Side-chain substitutions in a minibinder against an Enterobacterales N-acetyltransferase family protein

The target was an N-acetyltransferase family protein from Enterobacterales, or possibly one domain of it: MIIRKATSEDLNAVCSIYNYAIVNTAATFDTEEKSPEYFMEFINNSEFFHYLCVAIDNGIVTGFAGLYPFSRRKAYAGLSELTCYVNPEYHGQSLGTEMCRHVNDYAEHSGLNTVLALFNSNNTPMRKICEHLGYTPRGEMVEVAFKQGQYQSLKIYQKHFRRK

The starting design was a 92-residue minibinder: QSSSYGGYDYEKWVEQVERQFKALKEALKNGKLSPKQIRLLFSLIKMSVNFLLRKYKKKIEEEGGTEKDKKTYKLLKKIKKELKEIKKKMKQ

This is the structural model for those sequences.
């Protein structure tokens, strides 16, 4: 298992994994499937900070994680949001943790100030990953998204890097 | 431009799926991939096929799909059918 920066050749697999989550789960509040073009911004830095990595098992993409801007307002330039998704046939909890650790290390060494994790309140695996990696709970937005025939709540967790 | 109906051109993705499907079938015969690796590759192919089927179906029914699009849709349906047969074997 290797975790590395994504290339354009990985984007179909990334898109497949994310679109599966869009269509089949409430782990994302997106409701419309993405094209590989959407993920191109995570590889080709634009005006704002982005990062994308993939986990590879013998040439097979098993998951992805990354960072994208929380807001395009320039005051938020040091604040990014975490994304992390695993191939639905992958079982075990270590892959999500290892990818998110990799992304957090990248964020810290890239000079970001803060990473937010925003996830469905019922996403216990993501909560455990955040707690293991030293994120602090910052709140819950109750019943703010409608998906799968019901309102979903959103947990807010933060990792703050800047100490100097 | 071929994506004037607001869609990304997915032909290169279909080509990748065909290559991956061939690789899956070869791995099942030669044992080069572990059972876990076969399940992961199978999952990627299945997710891609299901997504591409939805995109091509929409293109054909709502956006004026071409005869090439219809041929691609039939190819994806065939791959999906073969994946179901492979899955039955994997459940043994």
């Amino acid at each position: 298992m290797i975790i590395r920066k994504a290339t354009s050749e990985d984007l179909n697999a990334v898109c497949s994994i994310y679109n599966y989550a869009i269509v089949n789960t409430a782990a994302t509040f997106d409701t419309e499937e993405k094209s590989p073009e959407y993920f191109m911004e995570f590889i080709n830095n634009s005006e704002f900070f982005h990062y994308l990595c993939v986990a590879i098992d013998n040439g097979i993409v098993t998951g992805f994680a990354g960072l994208y801007p929380f807001s395009r307002r320039k005051a938020y330039a040091g604040l990014s949001e975490l994304t992390c998704y695993v191939n639905p046939e992958y079982h075990g909890q270590s892959l999500g943790t290892e990818m998110c650790r990799h992304v957090n290390d990248y964020a810290e060494h890239s000079g970001l100030n803060t990473v937010l994790a925003l996830f469905n309140s019922n996403n216990t695996p993501m909560r455990k990953i955040c707690e293991h990696l030293g994120y602090t709970p910052r709140g819950e937005m109750v019943e703010v998204a409608f998906k799968q025939g019901q309102y979903q709540s959103l947990k807010i967790y933060q990792k703050h890097f800047r100490r100097k | 431009q071929s994506s004037s109906y607001g869609g990304y051109d997915y032909e290169k993705w279909v080509e990748q799926v065909e290559r991956q499907f061939k690789a899956l079938k070869e791995a099942l015969k030669n044992g080069k991939l572990s059972p876990k690796q076969i399940r992961l590759l199978f999952s990627l192919i299945k997710m891609s096929v299901n997504f591409l089927l939805r995109k091509y179906k929409k293109k054909i029914e709502e956006e004026g799909g071409t005869e090439k699009d219809k041929k691609t849709y039939k190819l994806l349906k065939k791959i999906k059918k073969e994946l179901k047969e492979i899955k039955k074997k994997m459940k043994q």

The site included a helical face of the target running from Glu9 to Val23, the segment from Glu33 to Glu37, strand and loop residues from Asp57 to Thr62, and a loop from Asn87 to His91. The binder laid its second helix across this surface, while its first helix and the preceding loop approached target Asn12 and Pro36. All structures and effects on binding were computed rather than measured. Each candidate was made from the best design so far, the current lead, and compared with it.

The first candidate, A23F, left predicted binding unchanged and was not kept. Neither alanine nor phenylalanine at this position in the binder's first helix made steady contact with the target. Binder Leu33 gained a contact with target Ile60, without evident benefit.

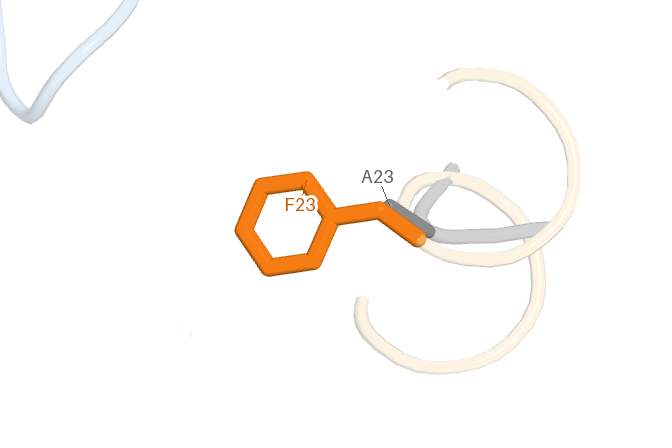
Close-up of A23F, with the old side chain in gray and the new one in orange; target residues, otherwise blue, are too distant to be drawn. Throughout, dashed lines are the polar contacts of just the one model drawn; only those that persist from model to model count as bonds in the text.

F42H was predicted to strengthen binding, and this candidate became the current lead. Although position 42 lay in the binder's second helix, neither phenylalanine nor the more polar histidine steadily touched the target, so the contacts did not explain the gain.

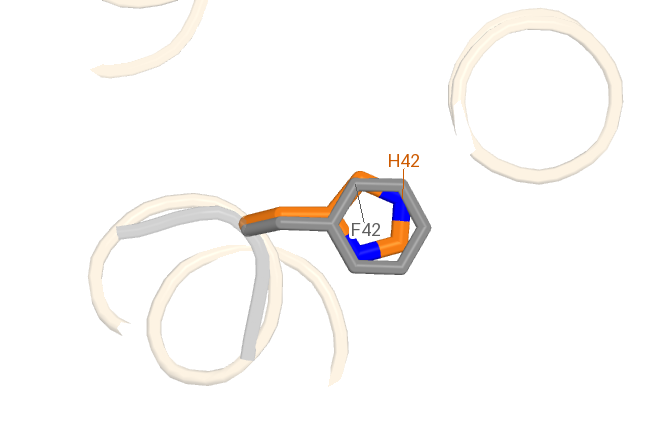
Close-up of F42H, with no target residue near enough to be drawn.

With S43H, predicted binding was reduced. The binder's serine had donated or accepted a hydrogen bond at target Asn87 and rested against Glu89. Histidine touched target Tyr20, Pro88 and Glu89 but lacked that bond. A small, well-placed hydroxyl apparently suited this loop better than a broad ring, and serine stayed.

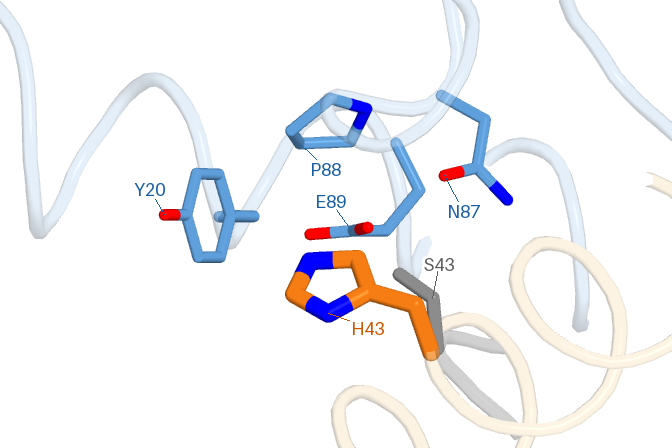
S43H beside target Tyr20, Asn87, Pro88 and Glu89.

K32M, in the loop before the binder's second helix, was predicted to be harmless but offered no gain and was set aside. Both side chains only grazed target Asn58, suggesting that the lysine's charge mattered little there.

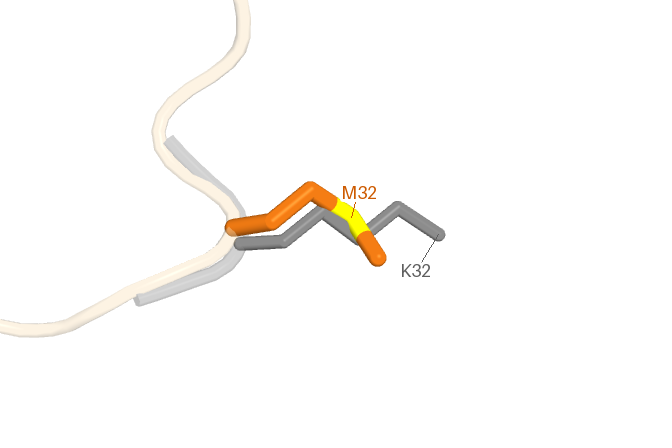
Close-up of K32M, with no target residue drawn.

The pair D9N and F21L gave a predicted gain, and both joined His42 in the current lead. One removed a charge from the binder's opening loop, and the other replaced an aromatic ring in its first helix. Neither position had steady target contacts before or after, so the gain went unexplained and could not be assigned to either substitution.

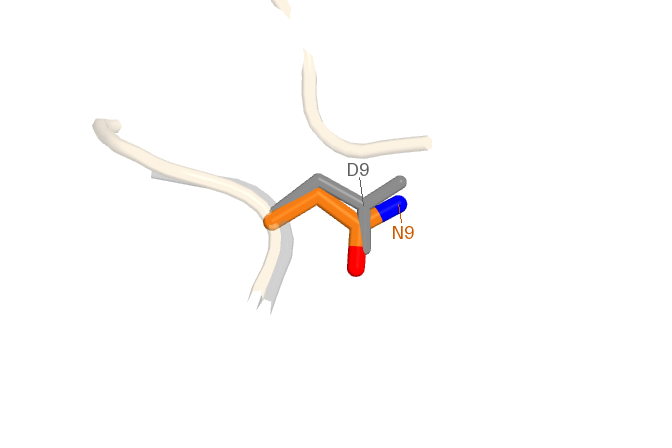
Close-up of D9N, with no target residue within drawing distance.

The candidate carrying Q37N and R54V was expected to be a weaker binder and was dropped. Early in the second helix, binder Gln37 had hydrogen-bonded to target Asp57, whereas the shorter asparagine lay against Ile60. Farther along, valine removed the salt bridge between binder Arg54 and target Glu33. A new salt bridge from binder Lys36 to target Asp57 apparently did not compensate. Either substitution, or both, could have been responsible.

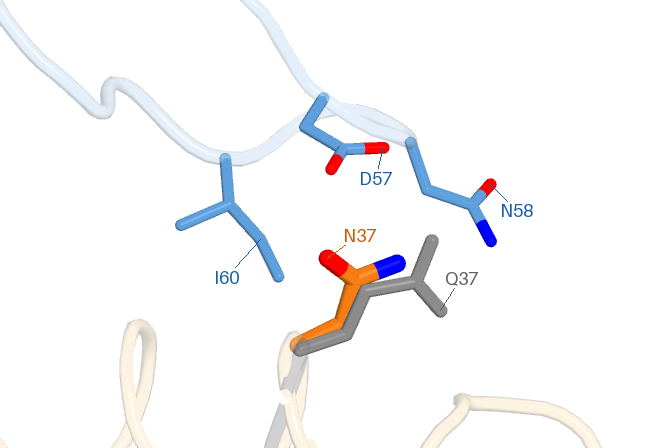
Q37N beside target Asp57, Asn58 and Ile60.

Predicted binding improved with W13F, which was carried forward. In the binder's first helix, tryptophan had touched target Asn12, Cys15 and Pro36. Phenylalanine kept the contacts with Asn12 and Pro36, while binder Phe51 now reached Cys15. The smaller ring may have let both helices settle against the target while still covering the proline's nonpolar surface.

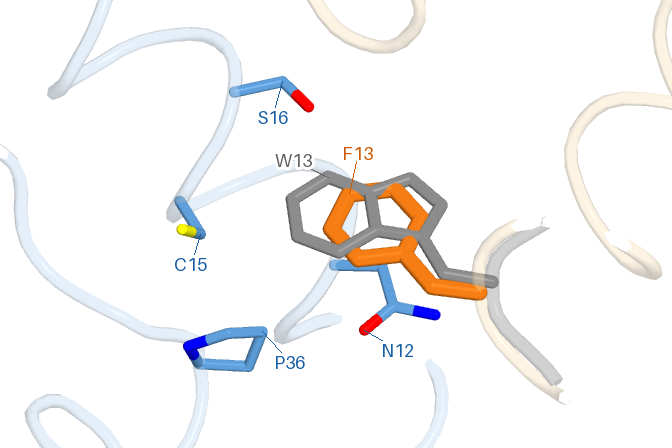
W13F beside target Asn12, Cys15, Ser16 and Pro36.

Q37T together with S48L produced a large predicted loss, and neither was kept. Binder Gln37 and Ser48 had formed hydrogen bonds to target Asp57 and Ser16, respectively. The candidate could not be placed reliably on the target, so its contacts were unknown. Threonine's shorter reach and leucine's nonpolar bulk plausibly disrupted those bonds, but their effects could not be separated.

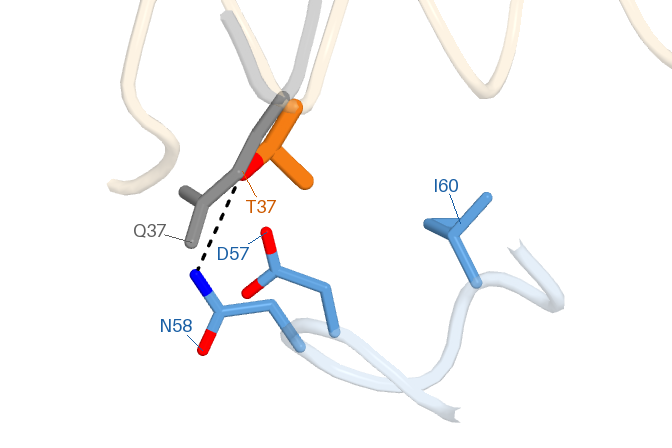
Q37T with target Asp57, Asn58 and Ile60.

L33F made essentially no difference to predicted binding, so leucine remained. This binder loop residue had touched target Asn58, and phenylalanine extended to Ile60 as well. Extra nonpolar contact here seemed to add little.

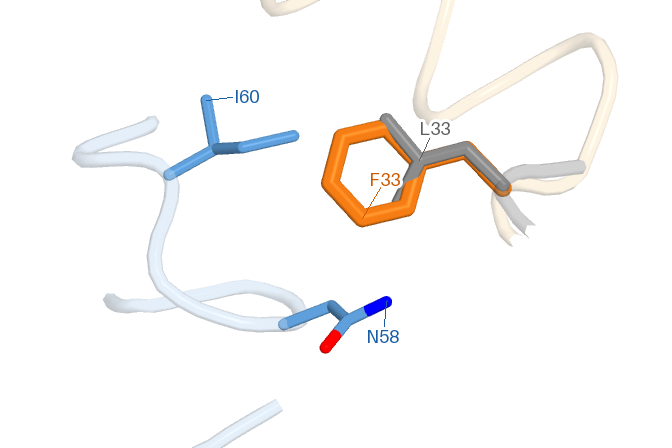
L33F beside target Asn58 and Ile60.

L44T was predicted to be harmful and was rejected. In the current lead, Leu44 projected from the binder's second helix onto target Ala13. Threonine exchanged that contact for a hydrogen bond to target Asn87. With target Ile17, Ile60 and Val61 nearby, the surroundings were largely hydrophobic, and filling them was probably worth more than the new polar bond.

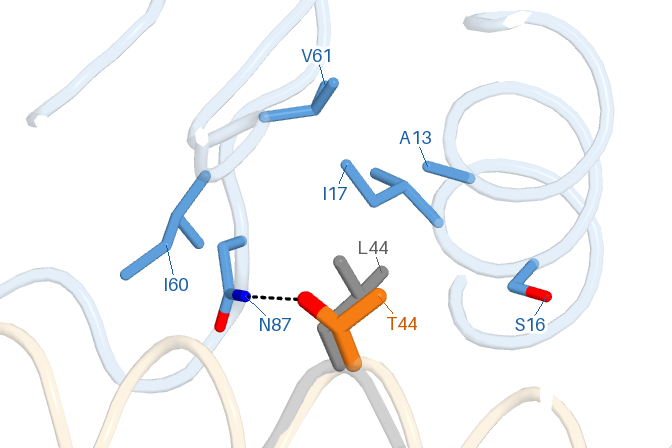
L44T among target Ala13, Ser16, Ile17, Ile60, Val61 and Asn87.

Predicted binding was unchanged by Y10F, which was not adopted. At the start of the binder's first helix, tyrosine had brushed target Ser35 and Pro36, while phenylalanine sat more firmly against Pro36. Neither the hydroxyl nor the closer fit appeared important.

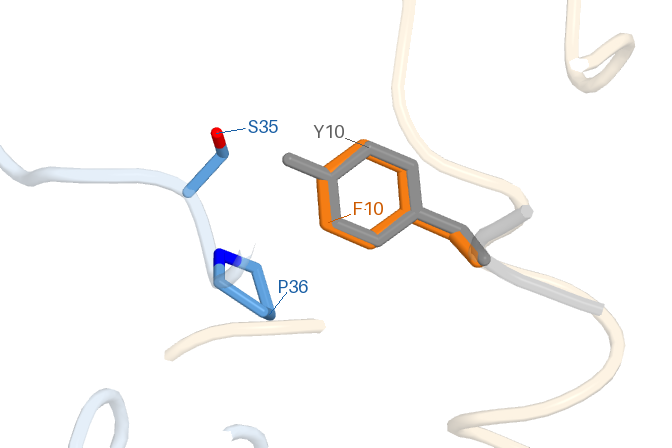
Y10F beside target Ser35 and Pro36.

Q37K was predicted to weaken binding, and glutamine was retained. Lysine replaced the hydrogen bond to target Asp57 with a salt bridge and also touched Asn58, but binder Leu40 lost contact with target Thr62. Accommodating the longer side chain may have shifted the helix, at a cost that pairing opposite charges did not repay.

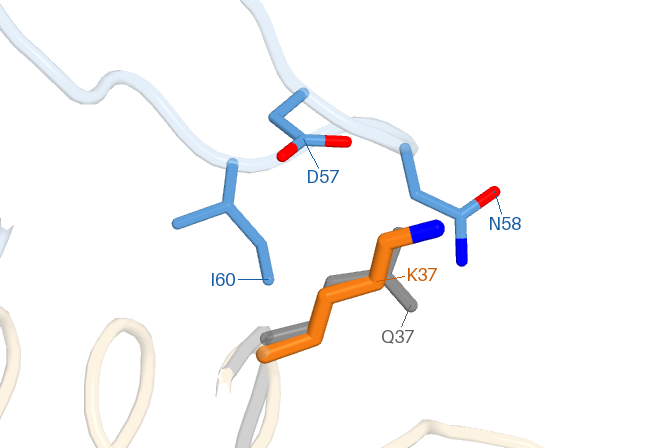
Q37K beside target Asp57, Asn58 and Ile60.

F51Y was predicted to be neutral, leaving the current lead in place. In the binder's second helix, tyrosine preserved the ring's contacts with target Cys15, Asn19 and Glu33 and added a hydrogen bond to the backbone of Lys34. That bond may only have offset the cost of taking the hydroxyl away from water.

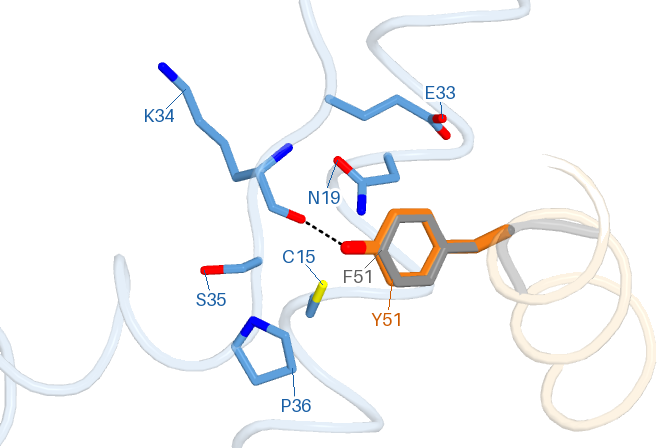
F51Y among target Cys15, Asn19, Glu33, Lys34, Ser35 and Pro36.

Combining F13W with L33P sharply reduced predicted binding, and the pair was discarded. The restored tryptophan reached target Cys15 again, while proline gave up the binder loop's contact with target Asn58. Binder Leu40, Phe51 and Arg54 lost their contacts with target Thr62, Cys15 and Val23, respectively. Tryptophan had already compared unfavorably with phenylalanine, and proline may have added strain by restricting the loop's backbone, but their shares of this loss were unresolved.

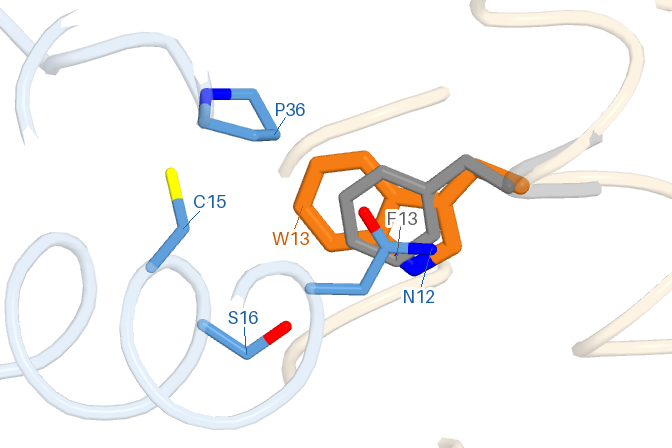
F13W beside target Asn12, Cys15, Ser16 and Pro36.

The candidate with Y8L and S43L was expected to be a much weaker binder and went no further. Its position on the target was too uncertain for contacts to be read. The substitutions removed the binder's Tyr8 ring, which had lain against target Pro36, and the Ser43 hydroxyl that had bonded to target Asn87. The result was consistent with S43H, although the lost ring could also have mattered.

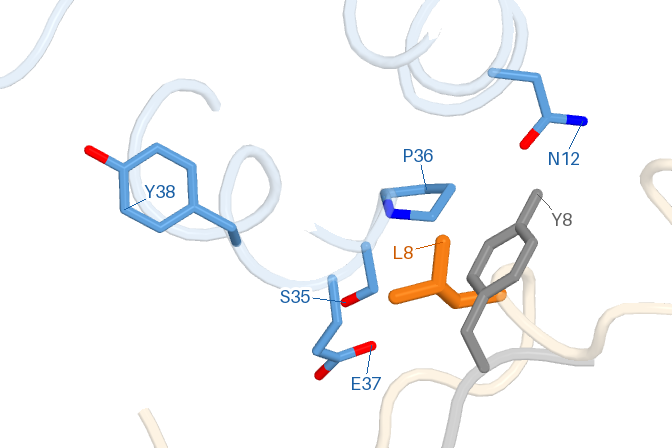
Y8L laid onto the earlier design's pose, with target Asn12, Ser35, Pro36, Glu37 and Tyr38.

F13V alone caused a large predicted loss, so phenylalanine stayed. Valine still touched target Asn12 but no longer reached Pro36. Binder Phe51 and Arg54 again parted from target Cys15 and Val23. New contacts, from binder Tyr10 to target Ser35 and from binder Leu33 and Gln37 to target Ile60, suggested a shifted fit. Valine appeared too small for this position, just as tryptophan had appeared too large.

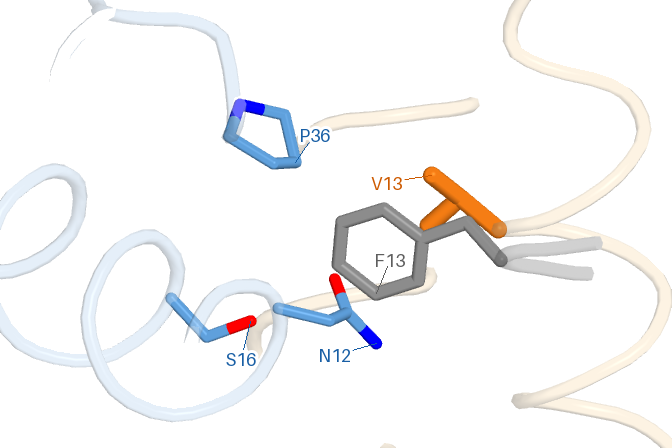
F13V beside target Asn12, Ser16 and Pro36.

R39K left predicted binding about the same and was not taken up. Arginine, in the binder's second helix, had rested against target Glu89 without a salt bridge, and lysine only skimmed it. That contact seemed to contribute little.

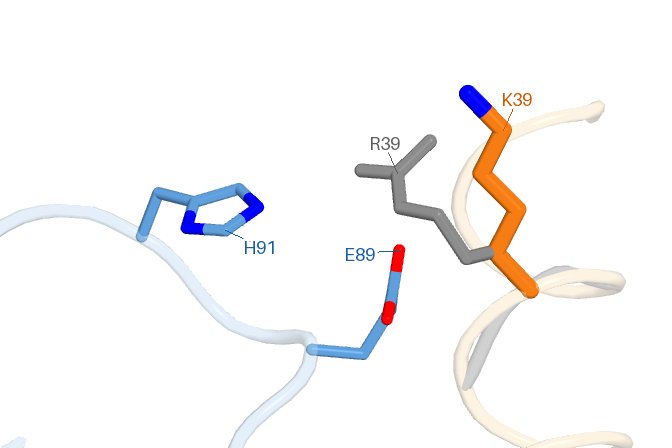
R39K beside target Glu89 and His91.

The best design overall carried D9N, W13F, F21L and F42H. Its interface was modelled with confidence, and it was expected to be a far stronger binder than the starting design. Its sequence was: QSSSYGGYNYEKFVEQVERQLKALKEALKNGKLSPKQIRLLHSLIKMSVNFLLRKYKKKIEEEGGTEKDKKTYKLLKKIKKELKEIKKKMKQ

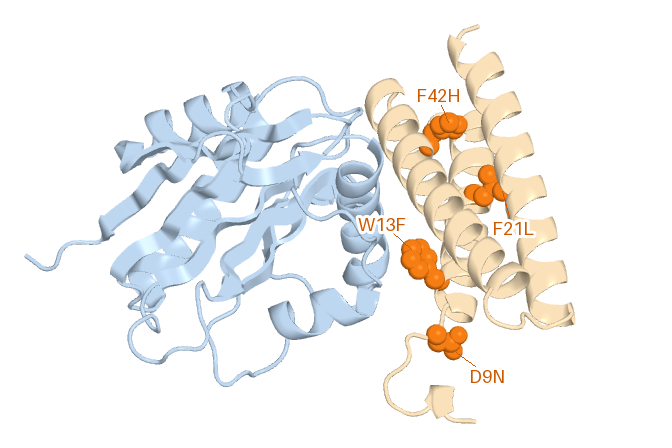
The whole final complex, with the target in pale blue, the binder in pale orange and the side chains that differ from the start as orange spheres.

Against this target, the predictions favored a medium-sized aromatic ring at binder position 13, against target Asn12 and Pro36. Along the second helix, they favored glutamine at 37 for target Asp57, a small hydrogen-bonding serine at 43 for target Asn87, and hydrophobic leucine at 44 over target Ala13. Either phenylalanine or tyrosine served at 51. Keeping binder Tyr8, Ser48 and Arg54, opposite target Pro36, Ser16 and Glu33, was supported only by paired substitutions. Binder Leu40 and Met47 made broad contacts but were never varied. Away from the contacts, His42 and the combination of Asn9 and Leu21 were favored for unclear reasons.

The predictions argued against valine or tryptophan at binder position 13, lysine at 37, bulk at 43, a small polar residue at 44 and, less certainly, proline at 33. They favored side chains that fitted the available space, and an added hydrogen bond or salt bridge did not by itself improve predicted binding.